# Minibinder mutations against a bacterial ABM domain

A tyrosine on one of the target's strands is the most distinctive residue of this site, whose other residues include arginines, prolines and valines. The target is a bacterial ABM domain-containing protein, and the binder is a 75-residue minibinder. All structures and outcomes here were predicted by a model, and no binding was measured.

Target sequence: MPQATSLFTDIEAKVVGTSAVVVYSPSGKNRTRYPEGVVQIYASEDEARAHADPDKHMHAALASGPSRSSEGFKLFYLVRWLD

Starting binder: SLVVNLLGLRLVVPKEIRKADPPAGYTMTVRKDDKTYEVDFVVLRRDGKKWLIVWAEDENGNDDGVYEREINDDD

Modelled complex:
């Protein structure tokens, strides 16, 4: 049982939380995975909603992660829209 | 031309995205070797800099890739 495996499991189970975010998504809300570069984290759902601007493709969401991409070294979030 | 290599795709970044005033985005579908990829191109301003983010995913979500680079008006 490598410690890296245990740390990875602990990170996903205990450290990886849910954050209130705004996601920039000009293609709409058709996807659930977004690269961290288009995600801005806020302290609360209320703050995320206040910074949302759907006319500019900025949408409030809850984000889980970050998680690794299939290549294993890029990070992305799983999002659930707050509309 | 600005070219991004991602998941074996050679992607020419559309001029309308490279020259866009952030925030801006563009989505296209690309086919290679009987696979279909959805590709998003996004420019954002962060820390006073213009950033290009390119994200590609196959139609099943089995392959994905992210490319990120600071760009200037003349890149």
């Amino acid at each position: 049982m490598p410690q890296a495996t245990s740390l990875f499991t602990d990170i996903e189970a205990k450290v990886v939380g849910t954050s209130a975010v705004v996601v920039y998504s000009p293609s709409g809300k058709n996807r659930t995975r977004y690269p961290e570069g288009v995600v801005q984290i806020y302290a609360s759902e209320d703050e995320a909603r206040a910074h949302a601007d759907p006319d500019k493709h900025m949408h409030a969401a809850l984000a889980s992660g970050p998680s690794r991409s299939s290549e294993g070294f890029k990070l992305f979030y799983l999002v659930r829209w707050l509309d | 031309s600005l070219v991004v290599n991602l998941l074996g795709l050679r992607l020419v970044v559309p001029k309308e995205i490279r020259k866009a005033d952030p925030p801006a985005g563009y989505t296209m579908t690309v086919r290679k070797d009987d696979k279909t990829y959805e590709v998003d191109f996004v420019v954002l301003r962060r820390d006073g800099k213009k950033w290009l983010i390119v994200w590609a995913e196959d139609e099943n979500g089995n392959d994905d890739g992210v490319y990120e680079r600071e760009i200037n008006d003349d890149d």

Each mutant was made from, and compared with, the best design so far, called the incumbent. Mutations always refer to the binder.

## 1. A24S + W55H

A24S + W55H was predicted to be tolerated. In strand 3, serine kept alanine's backbone hydrogen bond to target Y24. In strand 5, histidine gave up tryptophan's packing on target R33 and Y34 but hydrogen-bonded to target R31. Binder E57 lost its salt bridge to target R33, so gains and losses may have cancelled. The starting design remained the incumbent.

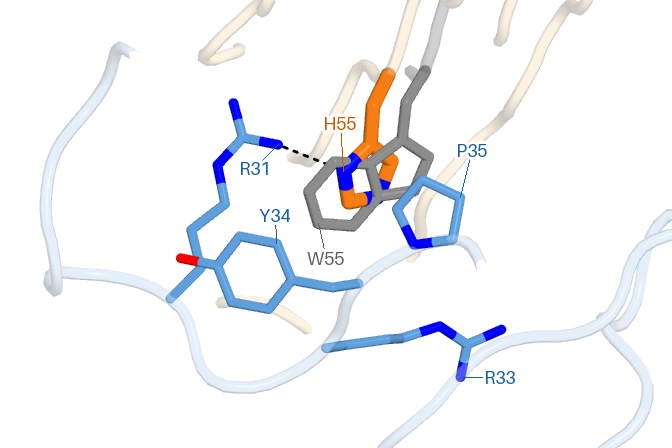
W55H beside target R31, R33, Y34 and P35, with the old side chain gray, the new one orange and target residues blue. Dashes in these pictures mark polar contacts in a single prediction; the text follows the consensus of the predictions, so the two can differ.

## 2. R46Q + E68I

R46Q + E68I ranked far lower, with no reliable pose. Binder R46 (strand 4) had only grazed target G37, and E68 (strand 6) had no steady contact, so the contacts did not explain the result.

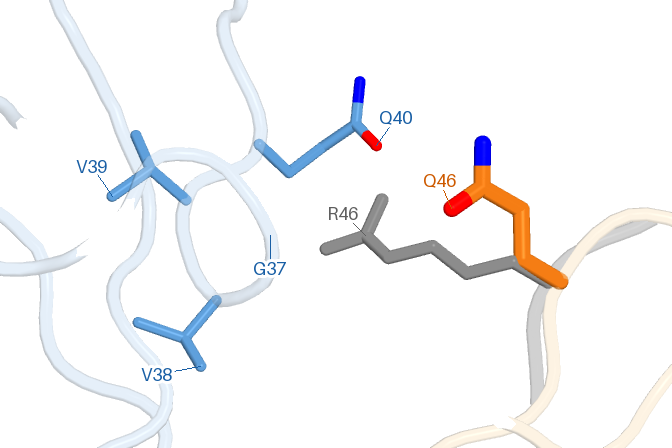
R46Q laid onto the earlier pose, near target G37, V38, V39 and Q40.

## 3. G65D

G65D left computed binding about level. In strand 6, aspartate packed against target E71, which glycine had hardly reached, while binder E57 and G61 lost their links to target R33. The mutation was not kept.

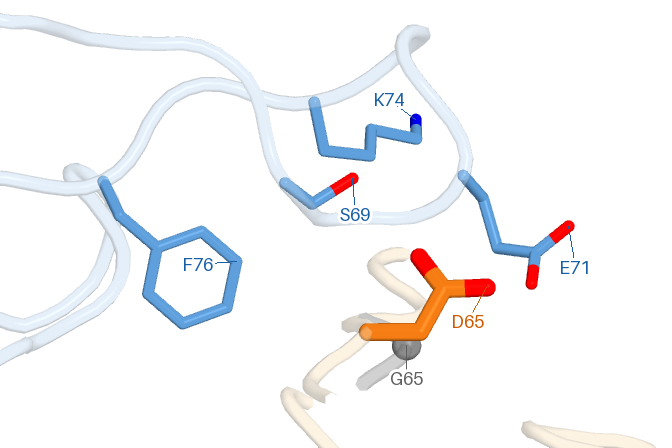
G65D near target S69, E71, K74 and F76.

## 4. D40N + N62R

D40N + N62R was a predicted loss. Neutral asparagine in strand 4 could not keep aspartate's salt bridge to target R31, and the new loop arginine only brushed target S70. The missing charge pair was a plausible cause, though neither mutation was tested alone.

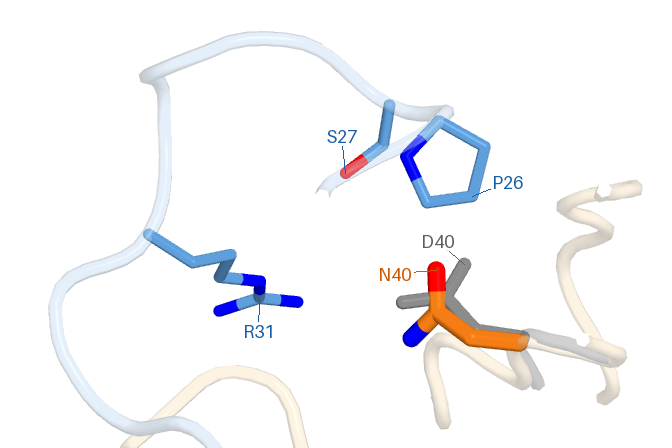
D40N with target P26, S27 and R31.

## 5. L44M

With L44M, the ranking hardly moved. Leucine in strand 4 had packed against target Y24 and V38. Methionine, hydrophobic and similar in size, kept the Y24 contact, while binder W55 picked up V38. The incumbent stayed.

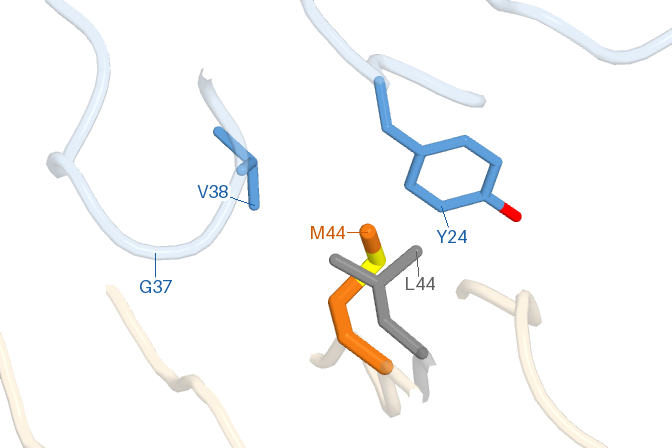
L44M with target Y24, G37 and V38.

## 6. I53T + W55H

I53T + W55H was predicted to be strongly advantageous and became the incumbent. In strand 5, isoleucine had rested on target G37 and V38, whereas the smaller threonine lay against P35 and V38. Histidine again replaced tryptophan's broad packing with hydrogen bonding to target R31. Nearby, binder D40 gained packing on target P26 and S27, and binder V42 on target V38.

The smaller pair may have let the sheet settle closer. W55H had brought no gain alongside A24S, which suggested a role for threonine, but I53T was never tested alone.

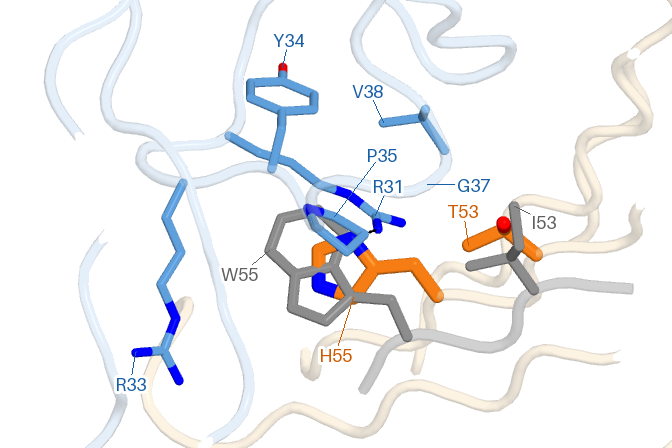
I53T and W55H with target R31, R33, Y34, P35, G37 and V38.

## 7. E57L + E68N

E57L + E68N ranked about level and was not kept. Leucine in strand 5 gave up glutamate's salt bridge to target R31, and asparagine lost a faint contact with target P35 and G37. The pose shifted, and new hydrogen bonds from binder Y26 and T27 to target Y24 may have compensated.

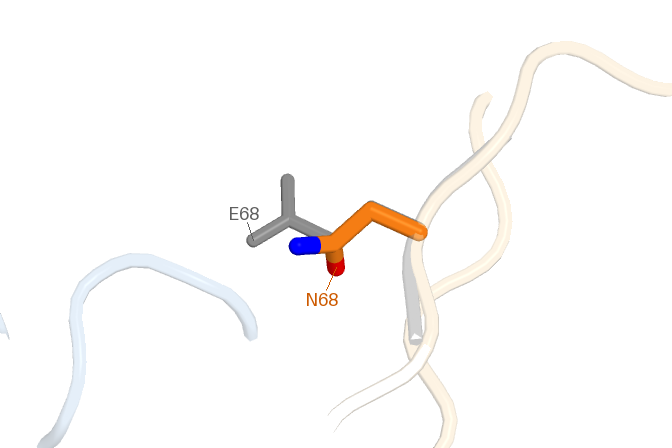
E68N, with the old binder laid onto the new pose and no target residue close enough to draw.

## 8. A24S

A24S alone raised computed binding and joined I53T + W55H in the incumbent. Alanine had no steady contact in this background, and serine only brushed target Y24. Binder E38 gained packing on target S27, but these small changes did not clearly explain the gain.

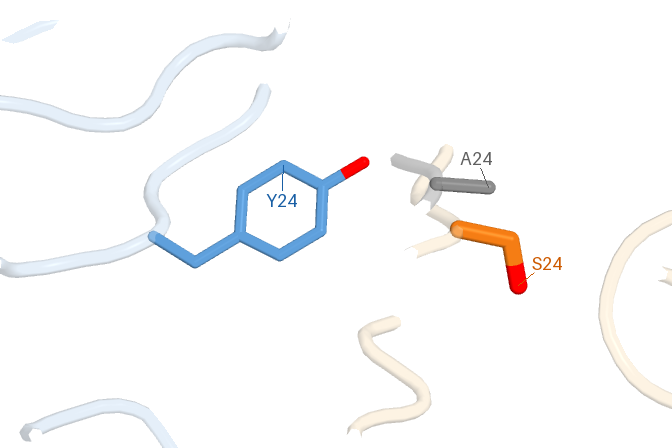
A24S beside target Y24.

## 9. Y26V + L44Q

Y26V + L44Q was predicted to be severely damaging. Binder position 26, in strand 3, made only glancing contact before and after. Glutamine abandoned leucine's packing on target Y24 and V38 to hydrogen-bond with the backbone of G37 and V39, and the pose shifted. A polar amide may have suited that hydrophobic patch poorly, though Y26V could also have contributed.

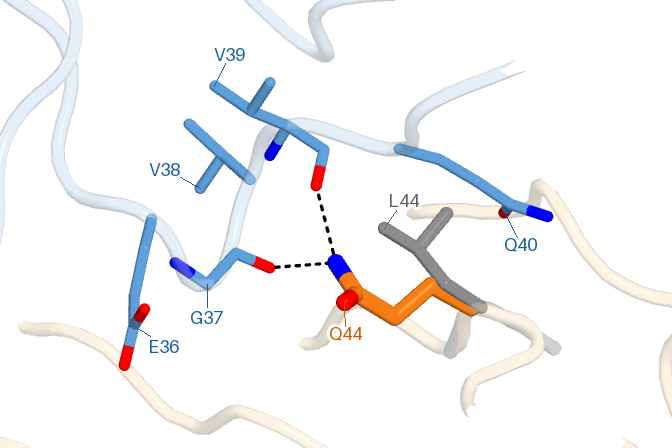
L44Q near target G37, V38, V39 and Q40, with the old binder laid onto the new pose.

## 10. E38W

Computed binding fell steeply with E38W. Glutamate in strand 4 had packed on target S27 and made a backbone hydrogen bond to target R31. Tryptophan only packed against R31, in a different pose, suggesting that its bulk did not fit the original arrangement.

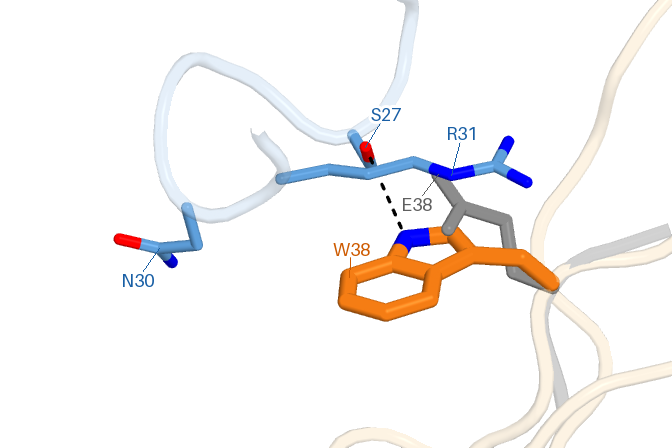
E38W near target S27, N30 and R31, with the old binder laid onto the new pose.

## 11. F41H

F41H ranked much lower and could not be placed with confidence. Phenylalanine had scarcely touched target P26, so lost contacts offered little explanation. It may instead have supported the binder's own fold from strand 4.

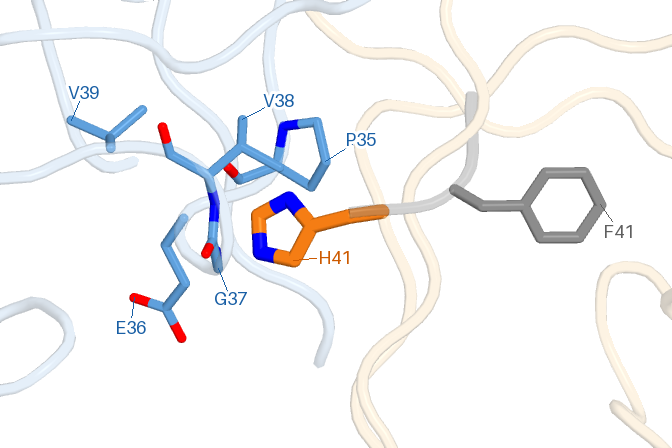
F41H laid onto the earlier pose, near target P35, E36, G37, V38 and V39.

## 12. R46L

R46L brought a predicted loss. In this incumbent, binder R46 hydrogen-bonded to the backbone of target E36, G37 and V39. Leucine has no side-chain donors and merely grazed target Q40. A new salt bridge from binder E38 to target R31 apparently did not make up the difference.

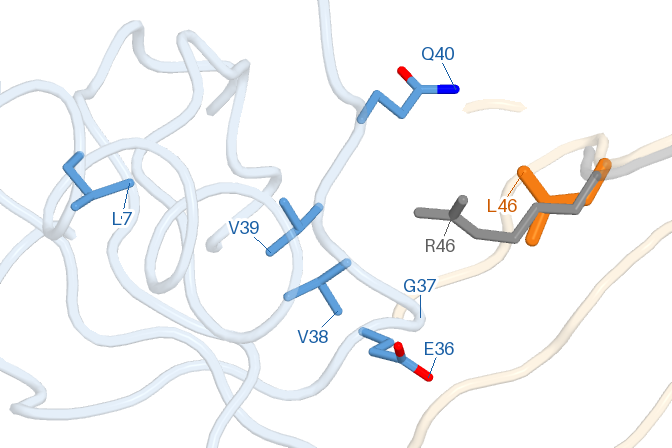
R46L with target E36, G37, V39 and Q40.

## 13. H55F

H55F sent computed binding sharply down. Phenylalanine packed more widely, on target R31, Y34, P35 and V38, but lost histidine's hydrogen bonding to R31. Binder R46 also let go of target E36. Polar pairing seemed to matter more here than extra aromatic packing.

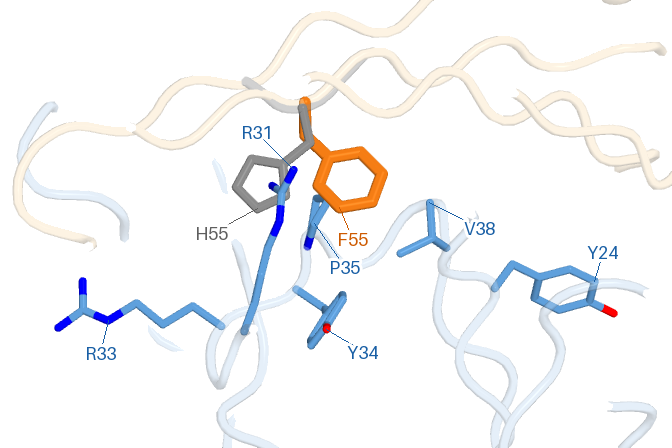
H55F with target R31, Y34, P35 and V38.

## 14. L44W + E68D

L44W + E68D was a large predicted loss. Tryptophan kept leucine's partners and extended to target V22, V39 and Q40. The shorter aspartate lost glutamate's hydrogen bond to the backbone of target G37, and binder R46 lost its bond to target E36. Crowding, shorter reach or both could have been responsible.

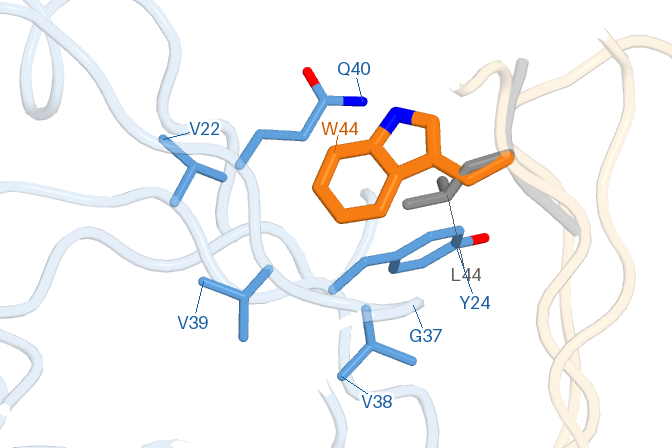
L44W with target V22, Y24, V38, V39 and Q40.

## 15. E38S + V43E

E38S + V43E ranked far below the incumbent. Serine hydrogen-bonded to target R31 but no longer packed on target S27, and binder D40 lost its packing and backbone-directed hydrogen bond at S27. Binder position 43 had no steady target contact either way, so any harm from its new charge was probably indirect.

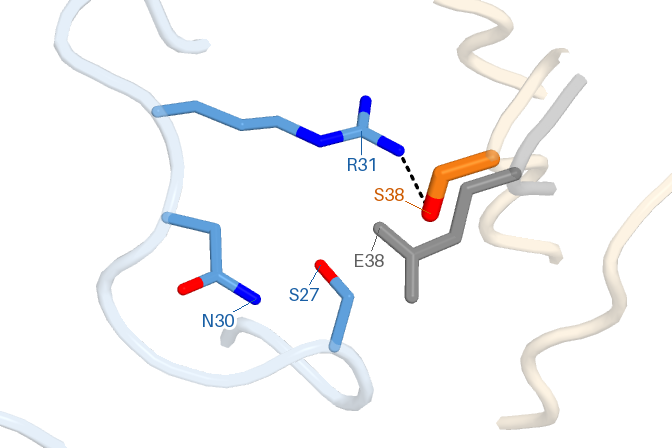
E38S with target S27, N30 and R31.

## 16. E38D + T53S

E38D + T53S, which shortened both side chains, was predicted to be highly damaging. Aspartate kept the charge and the backbone bond to target R31 but lost the packing on S27. Lacking threonine's methyl group, serine barely reached target P35 and V38. Binder D40 and R46 also lost bonds, so either shortening may have loosened the wider interface.

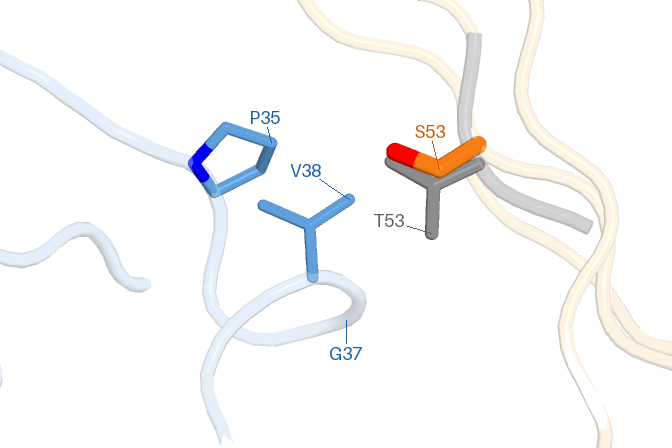
T53S with target P35, G37 and V38.

## 17. P23D + E57M

Computed binding dropped heavily with P23D + E57M, and no dependable pose emerged. The loop proline had packed on target Y24, and the glutamate on target R31. Since E57L had been tolerated in another pair, replacing the rigid, nonpolar proline with a charge was the likelier cause, though this was not isolated.

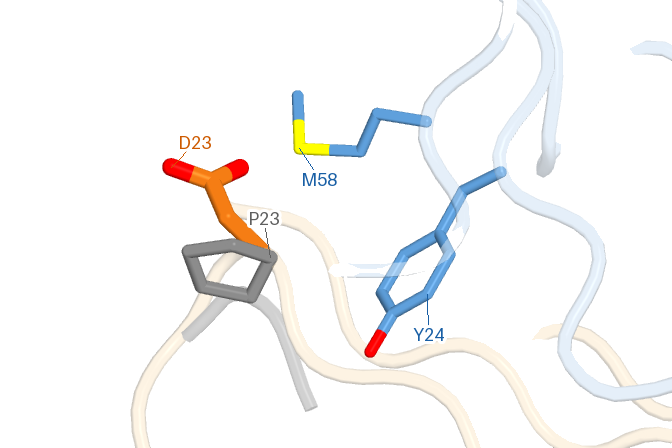
P23D laid onto the earlier pose, near target Y24 and M58.

## 18. D40K

D40K ranked lower. Aspartate had hydrogen-bonded to target S27 and formed a salt bridge with target R31. Lysine packed on target Y24 and P26 but put a positive charge near R31, and the pose shifted. Together with the D40N pair, this pointed to a preference for an acid here.

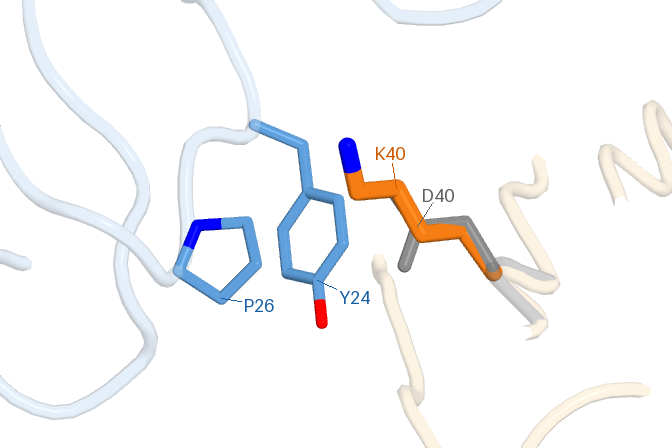
D40K near target Y24 and P26, with the old binder laid onto the new pose.

## What this target wants from a binder

The best design was mutant 8, carrying A24S + I53T + W55H. It ranked far above the start and had a confidently predicted interface.

Final binder: SLVVNLLGLRLVVPKEIRKADPPSGYTMTVRKDDKTYEVDFVVLRRDGKKWLTVHAEDENGNDDGVYEREINDDD

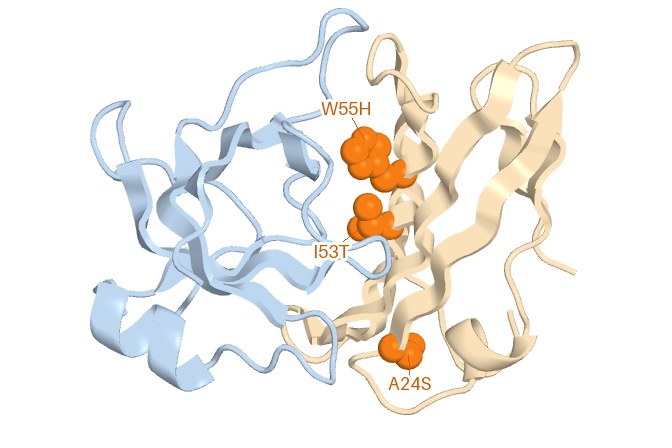
The final complex, with the target pale blue, the binder pale orange and side chains that differ from the start as orange spheres.

Around target S27 and R31, the predictions favored polar binder residues: glutamate at 38, aspartate at 40 and histidine at 55. Against target Y24, they favored nonpolar packing from binder P23, V42 and a medium-sized side chain at 44, either leucine or methionine. Along target P35 to V39, they favored a compact threonine at binder position 53 and an arginine at 46 donating hydrogen bonds to the backbone. Binder S24 and F41 were also preferred, although their contacts did not show why.

The predictions argued against a positive charge at binder position 40, tryptophan at 38, phenylalanine at 55, leucine at 46 and histidine at 41. On the weaker evidence of paired mutations, they also disfavored shorter side chains at 38 and 53, a polar or very bulky one at 44, and an acid at 23.